# Side-chain changes in a minibinder against a DjlA N-terminal domain protein

The starting design was a 63-residue minibinder that laid two helices against a largely helical site on a co-chaperone DjlA N-terminal domain-containing protein from Hyphomicrobiales. All structures and outcomes described here were predicted by computation, and none was measured experimentally.

Starting design: NEEIKKMLKRLLKIFRKLFKIYEELMEAKEEGDSEEIRKMIREVGKMLFRVEKMYRKLKKMLQ

Target, possibly a single domain of the full protein: MLSVFRNFLAELTGGGTDKGFGEDDHRLAAAALLHHVVAVDGEVTESERQRLHDLLQNRYGLDADATEDLMRAAEKADDEAVDFYRFTSVLKTRLDEIDREQIVAMMWDLVYADGRLTEFEDNVIWRVADLLGVSGRARLRLKKIVQSGGNVVADIAPQES

The predicted pose of the binder on its target:
């Protein structure tokens, strides 16, 4: 029981990638989850890769070089990870519910880039949404919006500039 | 290639069984949250993650 809590704290305070994207960086945690879902069945389409790049760049206001650095760091973090907990813990600590819903929306948007959804991708997104505390109704709403081609970010984000 | 495809089918079966257990544990947590249930959810989640990683590796070998 204490070991679960201790592991959680160690993951939040432990070592990370250098330079620009530390382990406590919510942008890295989000990018690692997005990478995991797009790569889960071994096939990453050019459309999915470009979509991931655009999502991260636009979401976090990064230039092209920083976005590529984030994508590389996310791949490494995902490769080294043993579960989602490190990433979802950072996101729950740093982000409110609306921002966490946006992460799930980005995952849906990414996997529907080619109009395909695999059993693995669907499962990963539901588990991540559970860990992020995104309600079942919110998950279904977001999935339906993405399936219809809607802009899920605009639908759930407060009006901000 | 046929051996890899056979292994992928077995991994899918394992994945489905683990996910069913994961769902049942999540339901049990809603009915009566405890440290024991949370630990089991975490451990099954690790198993799912590992199967996903193995599946990814095997799929790349077919490509």
């Amino acid at each position: 029981m204490l070991s679960v809590f201790r592991n959680f704290l160690a993951e939040l305070t432990g070592g990370g990638t250098d330079k620009g994207f530390g382990e406590d960086d919510h942008r890295l945690a989000a990018a690692a989850l997005l990478h995991h879902v797009v790569a889960v069945d071994g096939e990453v389409t050019e459309s999915e890769r470009q979509r991931l790049h655009d999502l991260l760049q636009n979401r976090y206001g990064l230039d092209a070089d920083a976005t590529e650095d984030l994508m590389r760091a996310a791949e490494k973090a995902d490769d080294e990870a043993v579960d989602f907990y490190r990433f979802t813990s950072v996101l729950k600590t740093r982000l409110d519910e609306i921002d966490r819903e946006q992460i799930v929306a980005m995952m849906w948007d990414l996997v529907y880039a080619d109009g395909r959804l695999t059993e693995f991708e669907d499962n990963v997104i539901w588990r991540v949404a559970d860990l992020l505390g995104v309600s079942g109704r919110a998950r279904l709403r977001l999935k339906k919006i993405v399936q219809s081609g809607g802009n899920v970010v605009a639908d759930i984000a407060p009006q901000e500039s | 290639n046929e051996e890899i495809k056979k292994m992928l089918k077995r991994l899918l079966k394992i994945f489905r069984k683990l996910f069913k257990i994961y769902e049942e544990l999540m339901e049990a947590k809603e009915e009566g949250d405890s440290e024991e249930i949370r630990k089991m959810i975490r451990e099954v989640g690790k198993m799912l993650f590992r199967v996903e990683k193995m599946y990814r590796k095997l799929k790349k070998m077919l490509q």

The binder's first helix ran along the target helix spanning Glu119 to Asp130. Its second helix crossed the centre of the site, setting Phe49 against target His36 and the stretch from Ala81 to Phe84, and Glu52 between target His36 and Arg127. Binder Lys53 and Arg56 reached target Asp78 and Asp79, while the end of the helix lay beside the target loop at Asp41 and Gly42. Each mutant was built on, and compared with, the best design up to that point, called the working design.

## The central glutamate and the periphery

Glu52→Leu was predicted to be deleterious. The glutamate had formed a hydrogen bond with target His36 and a salt bridge with Arg127, while resting against target Val40, Phe120 and Val124. Leucine might suit those nonpolar neighbours but can make neither polar interaction, which probably explains why the mutant could not be placed reliably.

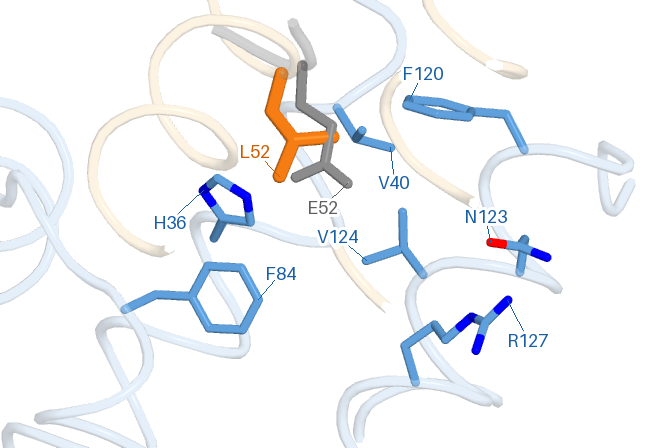
Glu52→Leu, with the old side chain in gray, the new one in orange, and target residues including His36, Phe120 and Arg127 in blue. Dashes in these pictures mark polar contacts in a single prediction; a bond that most other predictions lack is treated as absent in the text.

Met26→Lys was predicted to be neutral and was not retained. The methionine, on the first helix, had leaned against target Asp130, and lysine turned this contact into a salt bridge. The cost of drawing both charges away from water may have offset their attraction.

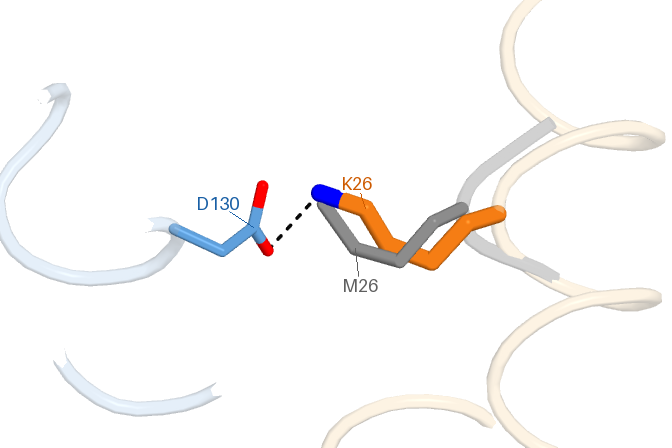
Met26→Lys beside target Asp130.

Lys59→Arg left predicted affinity about the same, so lysine stayed. Both basic side chains lay against target Asp41, consistent with a conservative exchange. Elsewhere, binder Arg42 lost its salt bridge to target Asp83 at no evident cost.

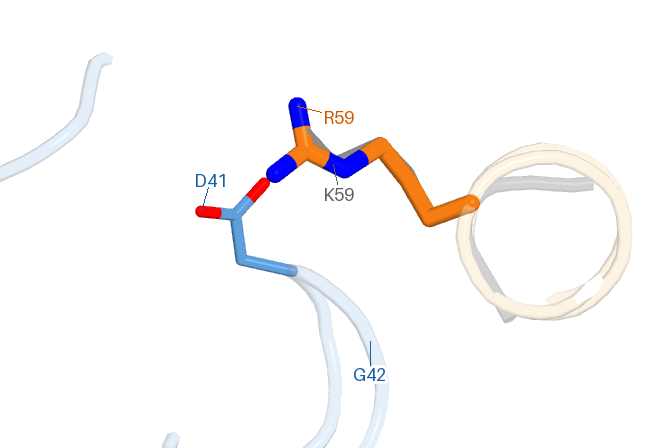
Lys59→Arg with target Asp41 and Gly42.

For Glu52→Lys + Lys59→His, predicted affinity was lower. No dependable complex emerged, so the new contacts were unknown. Placing a positive charge where glutamate had paired with target Arg127 was the likelier cause, given the earlier leucine result, although the histidine near target Asp41 may have contributed.

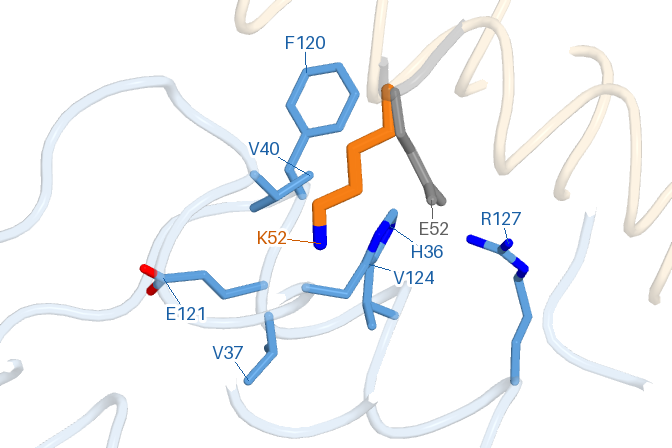
Glu52→Lys, laid onto the earlier design's pose, among target residues including His36, Val124 and Arg127.

Lys60→Pro had no appreciable predicted effect and was set aside. Proline kept the contact with target Gly42, although binder Arg56 lost its hydrogen bond to the backbone of target Ala39. Proline usually disrupts helices, but may have been tolerated this close to the end of one.

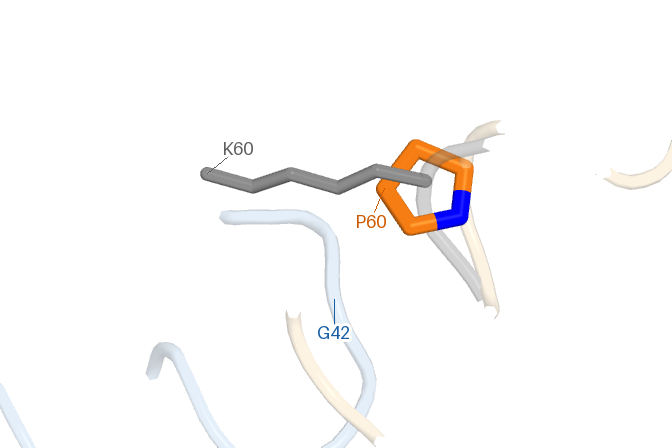
Lys60→Pro next to target Gly42.

Glu35→Asn was predicted to be neutral, and the starting sequence remained the working design. Neither side chain, early in the binder's second helix, made lasting contact with the target, so there was apparently little to gain or lose.

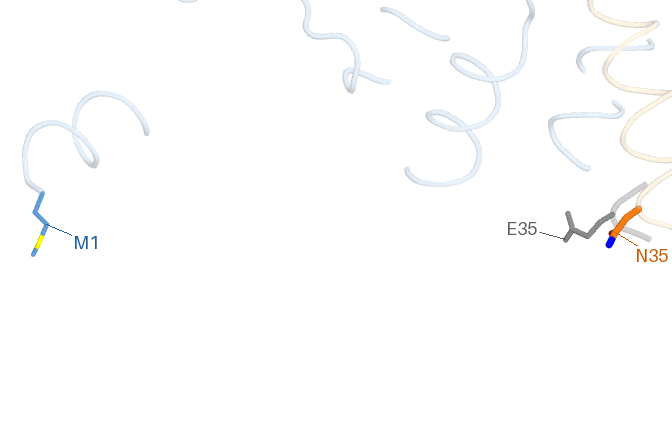
Glu35→Asn, shown with target Met1.

## The second helix and the target loops

With Lys46→Leu + Tyr55→Phe, predicted affinity was essentially unchanged, and neither change was kept. Leucine still met target Asp83, and phenylalanine still met target Phe120, suggesting that the tyrosine hydroxyl added little. Binder Arg56 gained contact with target Gly42, whereas binder Phe19 parted from target Arg127 and binder Arg42 lost its salt bridge.

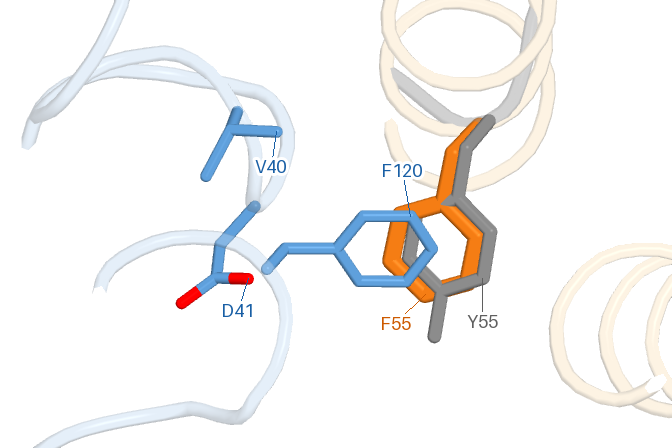
Tyr55→Phe with target Val40, Asp41 and Phe120.

Tyr55→His was predicted to be beneficial and entered the working design. Tyrosine had simply rested on target Phe120. Histidine preserved that contact, reached target Asp41 and formed a hydrogen bond with the backbone of target Val40. Its smaller ring, with nitrogens able to form hydrogen bonds, seemed to suit a position lying between an aromatic side chain and accessible backbone.

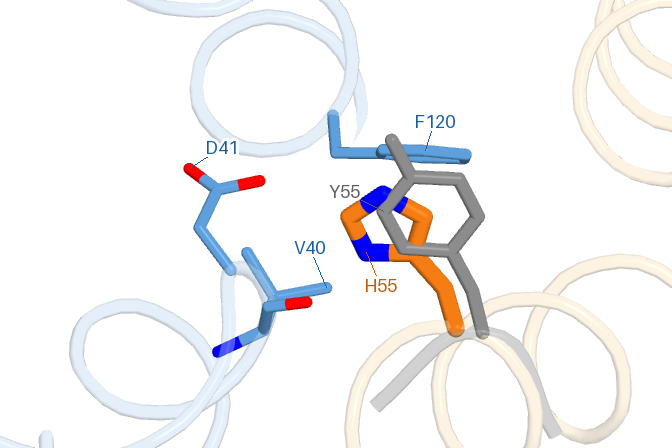
Tyr55→His among target Val40, Asp41 and Phe120.

The predicted effect of Gln63→Tyr was negligible, so glutamine remained. In the working design, this last residue of the binder touched target Glu43 and hydrogen-bonded to its backbone, whereas tyrosine found no stable partner. Chain ends are often mobile, which may have made the lost bond worth little.

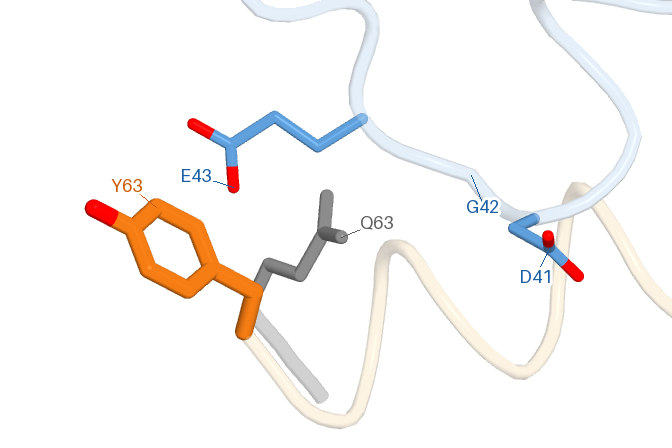
Gln63→Tyr with target Asp41, Gly42 and Glu43.

Lys53→Ser lowered predicted affinity. The lysine had donated hydrogen bonds to the backbone of target Asp78, Asp79 and Ala81, where a helix gives way to a loop. Carbonyl groups at a helix end are good partners for a positive charge. Serine was presumably too short to reach them, and the mutant's position on the target became uncertain.

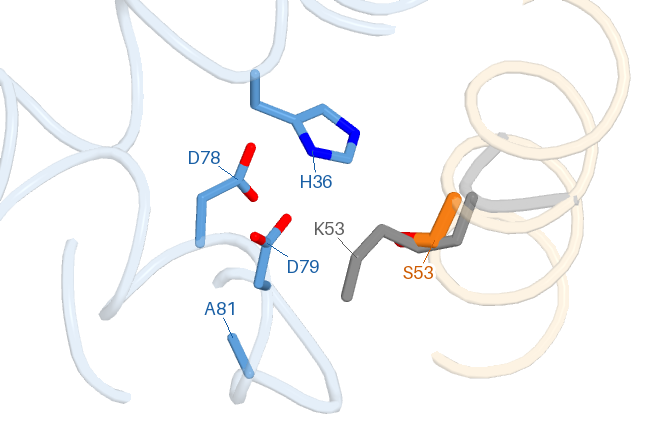
Lys53→Ser with target His36, Asp78, Asp79 and Ala81.

Arg42→Trp + Phe49→Gln was predicted to be strongly deleterious, and no credible bound arrangement was found. The arginine had lain against target Tyr85, and the phenylalanine against target His36 and Ala81 through Phe84. Exchanging that central ring for a polar amide was a plausible cause, but its effect could not be separated from that of the bulky tryptophan.

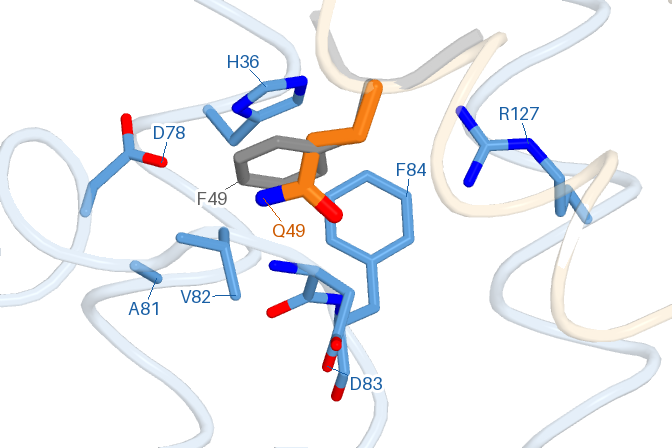
Phe49→Gln with target residues including His36, Ala81, Val82 and Phe84.

## The target helix around Asn123 and the Asp41 loop

Predicted affinity was higher with Phe19→Met, which was carried forward. The methionine, on the first helix, maintained the ring's contacts with target Asn123 and Arg127 and also reached Trp126. A flexible nonpolar chain may have followed this helical surface more closely than a rigid ring.

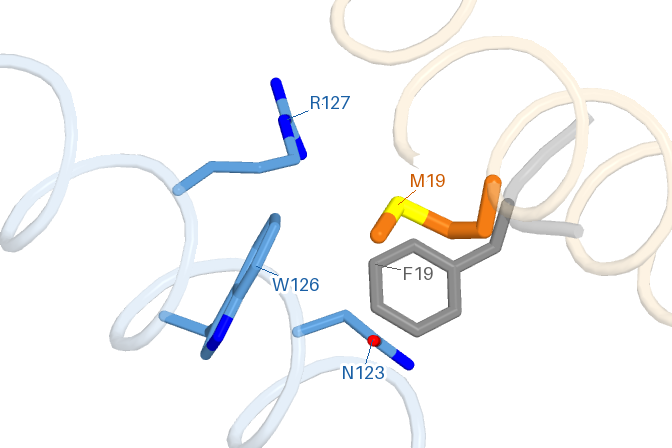
Phe19→Met against target Asn123, Trp126 and Arg127.

Leu12→Lys + Lys59→Met had a positive predicted effect, and both changes were adopted. Binder position 12 still touched target Phe120 and position 59 still touched target Asp41, while binder Glu52 lost contact with Phe120. These contacts did not explain the gain, and neither change could be credited alone.

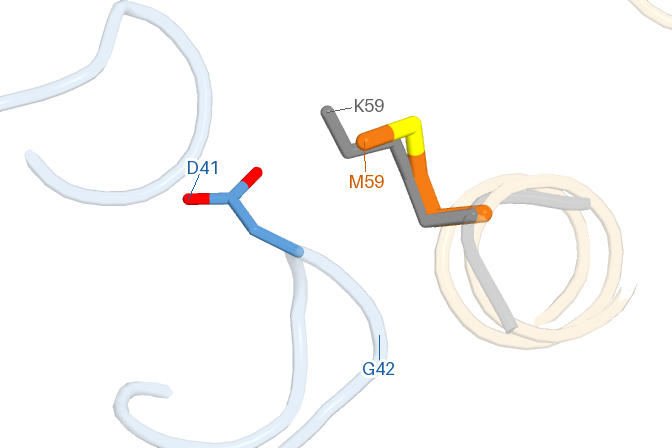
Lys59→Met beside target Asp41 and Gly42.

Phe15→Gln + Glu23→Lys was predicted to be beneficial, and the pair joined the working design. Phenylalanine had touched target Glu119, Phe120 and Asn123. Glutamine gave up Glu119, stayed against Phe120 and hydrogen-bonded to Asn123. Lysine, like the glutamate before it, lay on target Trp126. Elsewhere, binder Glu52 regained target Phe120 as binder Lys12 left it, and binder Met19 withdrew from Trp126. The new hydrogen bond may have helped, as may the charge reversal near an acidic surface.

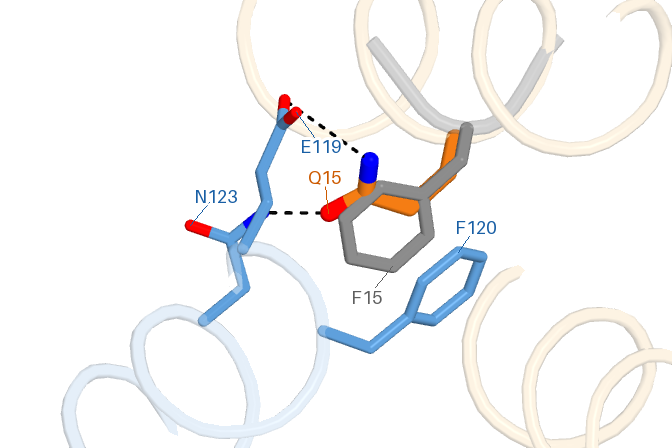
Phe15→Gln with target Glu119, Phe120 and Asn123.

The predicted effect of Met59→Phe was negative, so methionine was retained. The ring added contact with target Gly42 to that with Asp41, and binder Lys12 returned to target Phe120, but binder Lys53 no longer pressed against target Asp78. Extra bulk at the loop may have shifted the second helix from its preferred position.

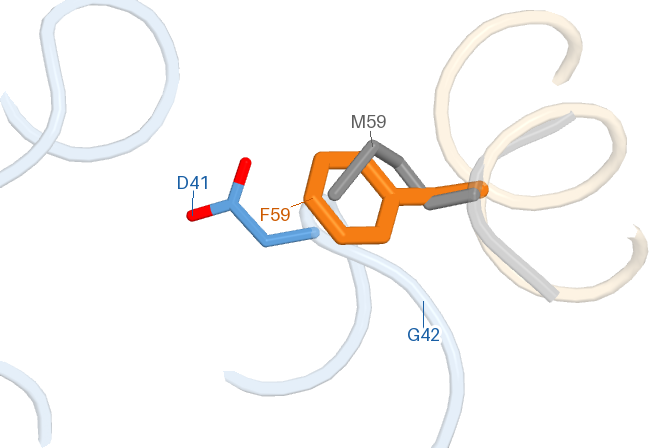
Met59→Phe beside target Asp41 and Gly42.

## The acidic patches and aromatic surfaces

Tyr22→Arg + Arg56→Glu gave a much lower predicted affinity and no well-defined complex. The tyrosine had rested against target Trp126 and Arg127. Binder Arg56 had formed salt bridges with target Asp78 and Asp79 and hydrogen bonds with the backbone of target Ala39 and Val40. Each change would have brought like charges together, so either or both could have been responsible.

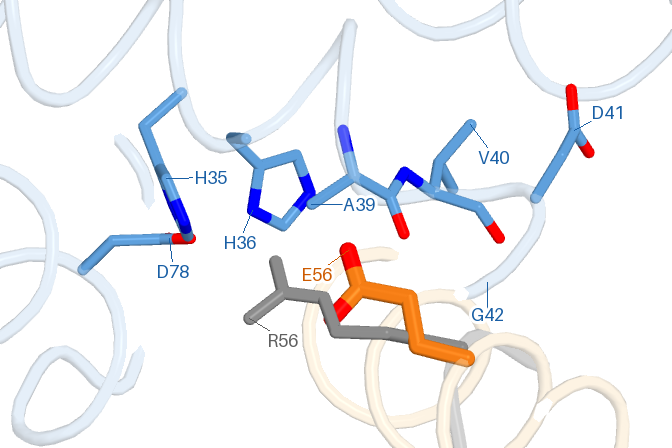
Arg56→Glu, laid onto the earlier design's pose, with target residues including Ala39, Val40 and Asp78.

For Arg42→Met + His55→Val, the predicted effect was strongly negative. Methionine preserved the contact with target Tyr85, but valine only grazed target Val40, losing the histidine's hydrogen bond and its contacts with target Asp41 and Phe120. The first helix also appeared to slip: binder Met19 moved from target Arg127 to Glu119 and Phe120, binder Gln15 lost its bond to target Asn123, and binder Lys23 left target Trp126. The contacts pointed to the valine, although it was not tested alone.

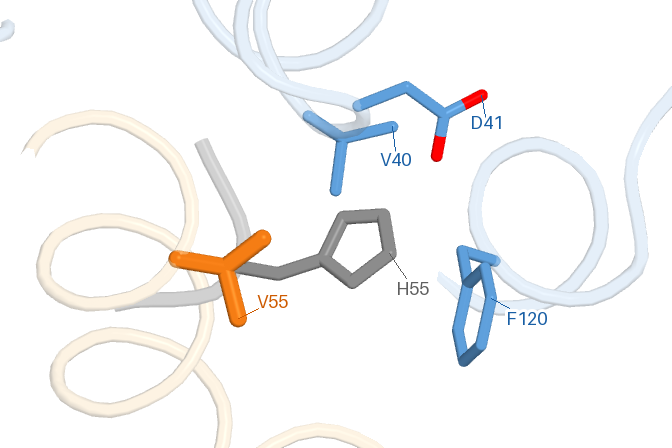
His55→Val with target Val40, Asp41 and Phe120.

Met26→Val raised predicted affinity and was kept. Methionine had only brushed target Asp130, whereas valine sat against both Asp130 and Trp126. Since a salt bridge from lysine had been neutral in the starting design, a compact fit appeared to matter more here than charge pairing.

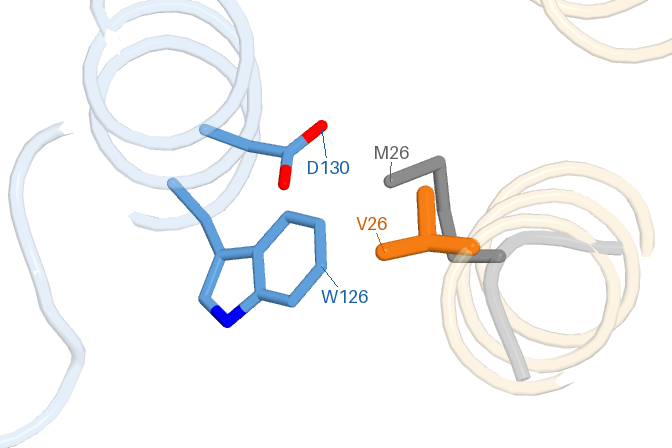
Met26→Val against target Trp126 and Asp130.

Leu11→Phe + Phe49→His was predicted to be highly deleterious and was discarded. Binder position 11 remained at the fringe of target Phe120, and histidine met the same target residues as Phe49 had. However, binder Gly45 lost its backbone hydrogen bond to target Arg127, and binder Arg56 lost its bond to the backbone of target Ala39. Together with the earlier glutamine mutant, this suggested that position 49 needed a nonpolar side chain, though both mutants carried a second change.

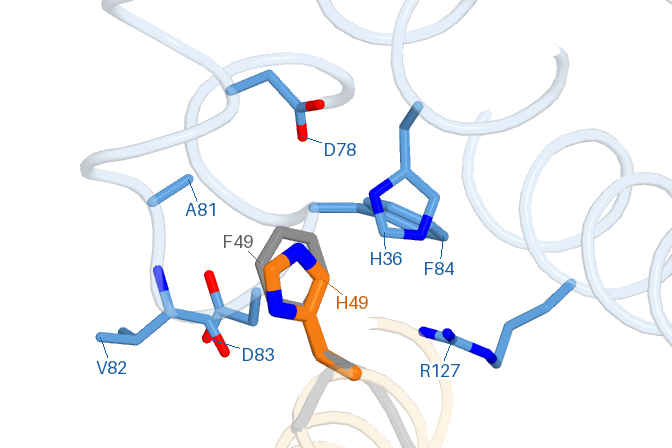
Phe49→His with target residues including His36, Val82, Phe84 and Arg127.

## The complete interface

The best design was the one obtained with Met26→Val, and its predicted affinity was far higher than that of the starting design. In full, it carried Leu12→Lys + Phe15→Gln + Phe19→Met + Glu23→Lys + Met26→Val + Tyr55→His + Lys59→Met, and its interface was modelled with confidence.

Final design: NEEIKKMLKRLKKIQRKLMKIYKELVEAKEEGDSEEIRKMIREVGKMLFRVEKMHRKLMKMLQ

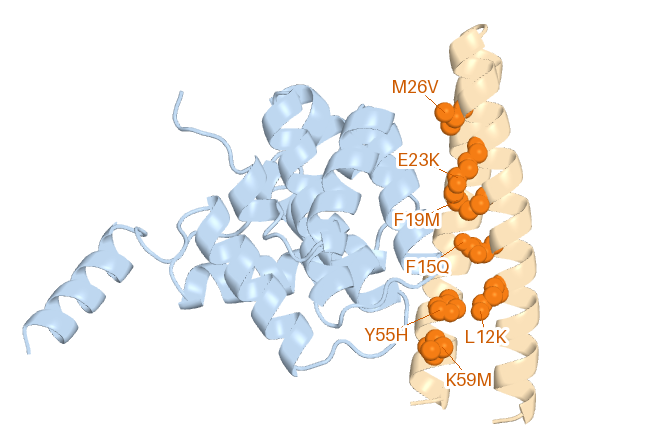
The final complex, with the target in pale blue, the binder in pale orange, and side chains that differ from the start as orange spheres.

The predictions favored a binder anchored by its second helix. This called for a nonpolar ring at position 49 against target His36 and Ala81 to Phe84, and an acid at 52 between target His36 and Arg127. Long basic side chains at binder positions 53 and 56 served the backbone and carboxylates around target Asp78 and Asp79, and histidine at 55 linked target Phe120 to the Val40 backbone. On the first helix, they favored flexible methionine at 19, against target Asn123 and Arg127, and compact valine at 26, against target Trp126 and Asp130. Binder Gln15 with Lys23, and Lys12 with Met59, were supported only as pairs.

The predictions argued against removing the acid at binder position 52, shortening the lysine at 53 or placing phenylalanine at 59. On the less direct evidence of paired changes, they also disfavored polar residues at 49, valine at 55, positive charges facing target Arg127 and negative charges facing target Asp78 and Asp79. The changes tried at the binder's periphery, at positions 35, 60 and 63, made little predicted difference.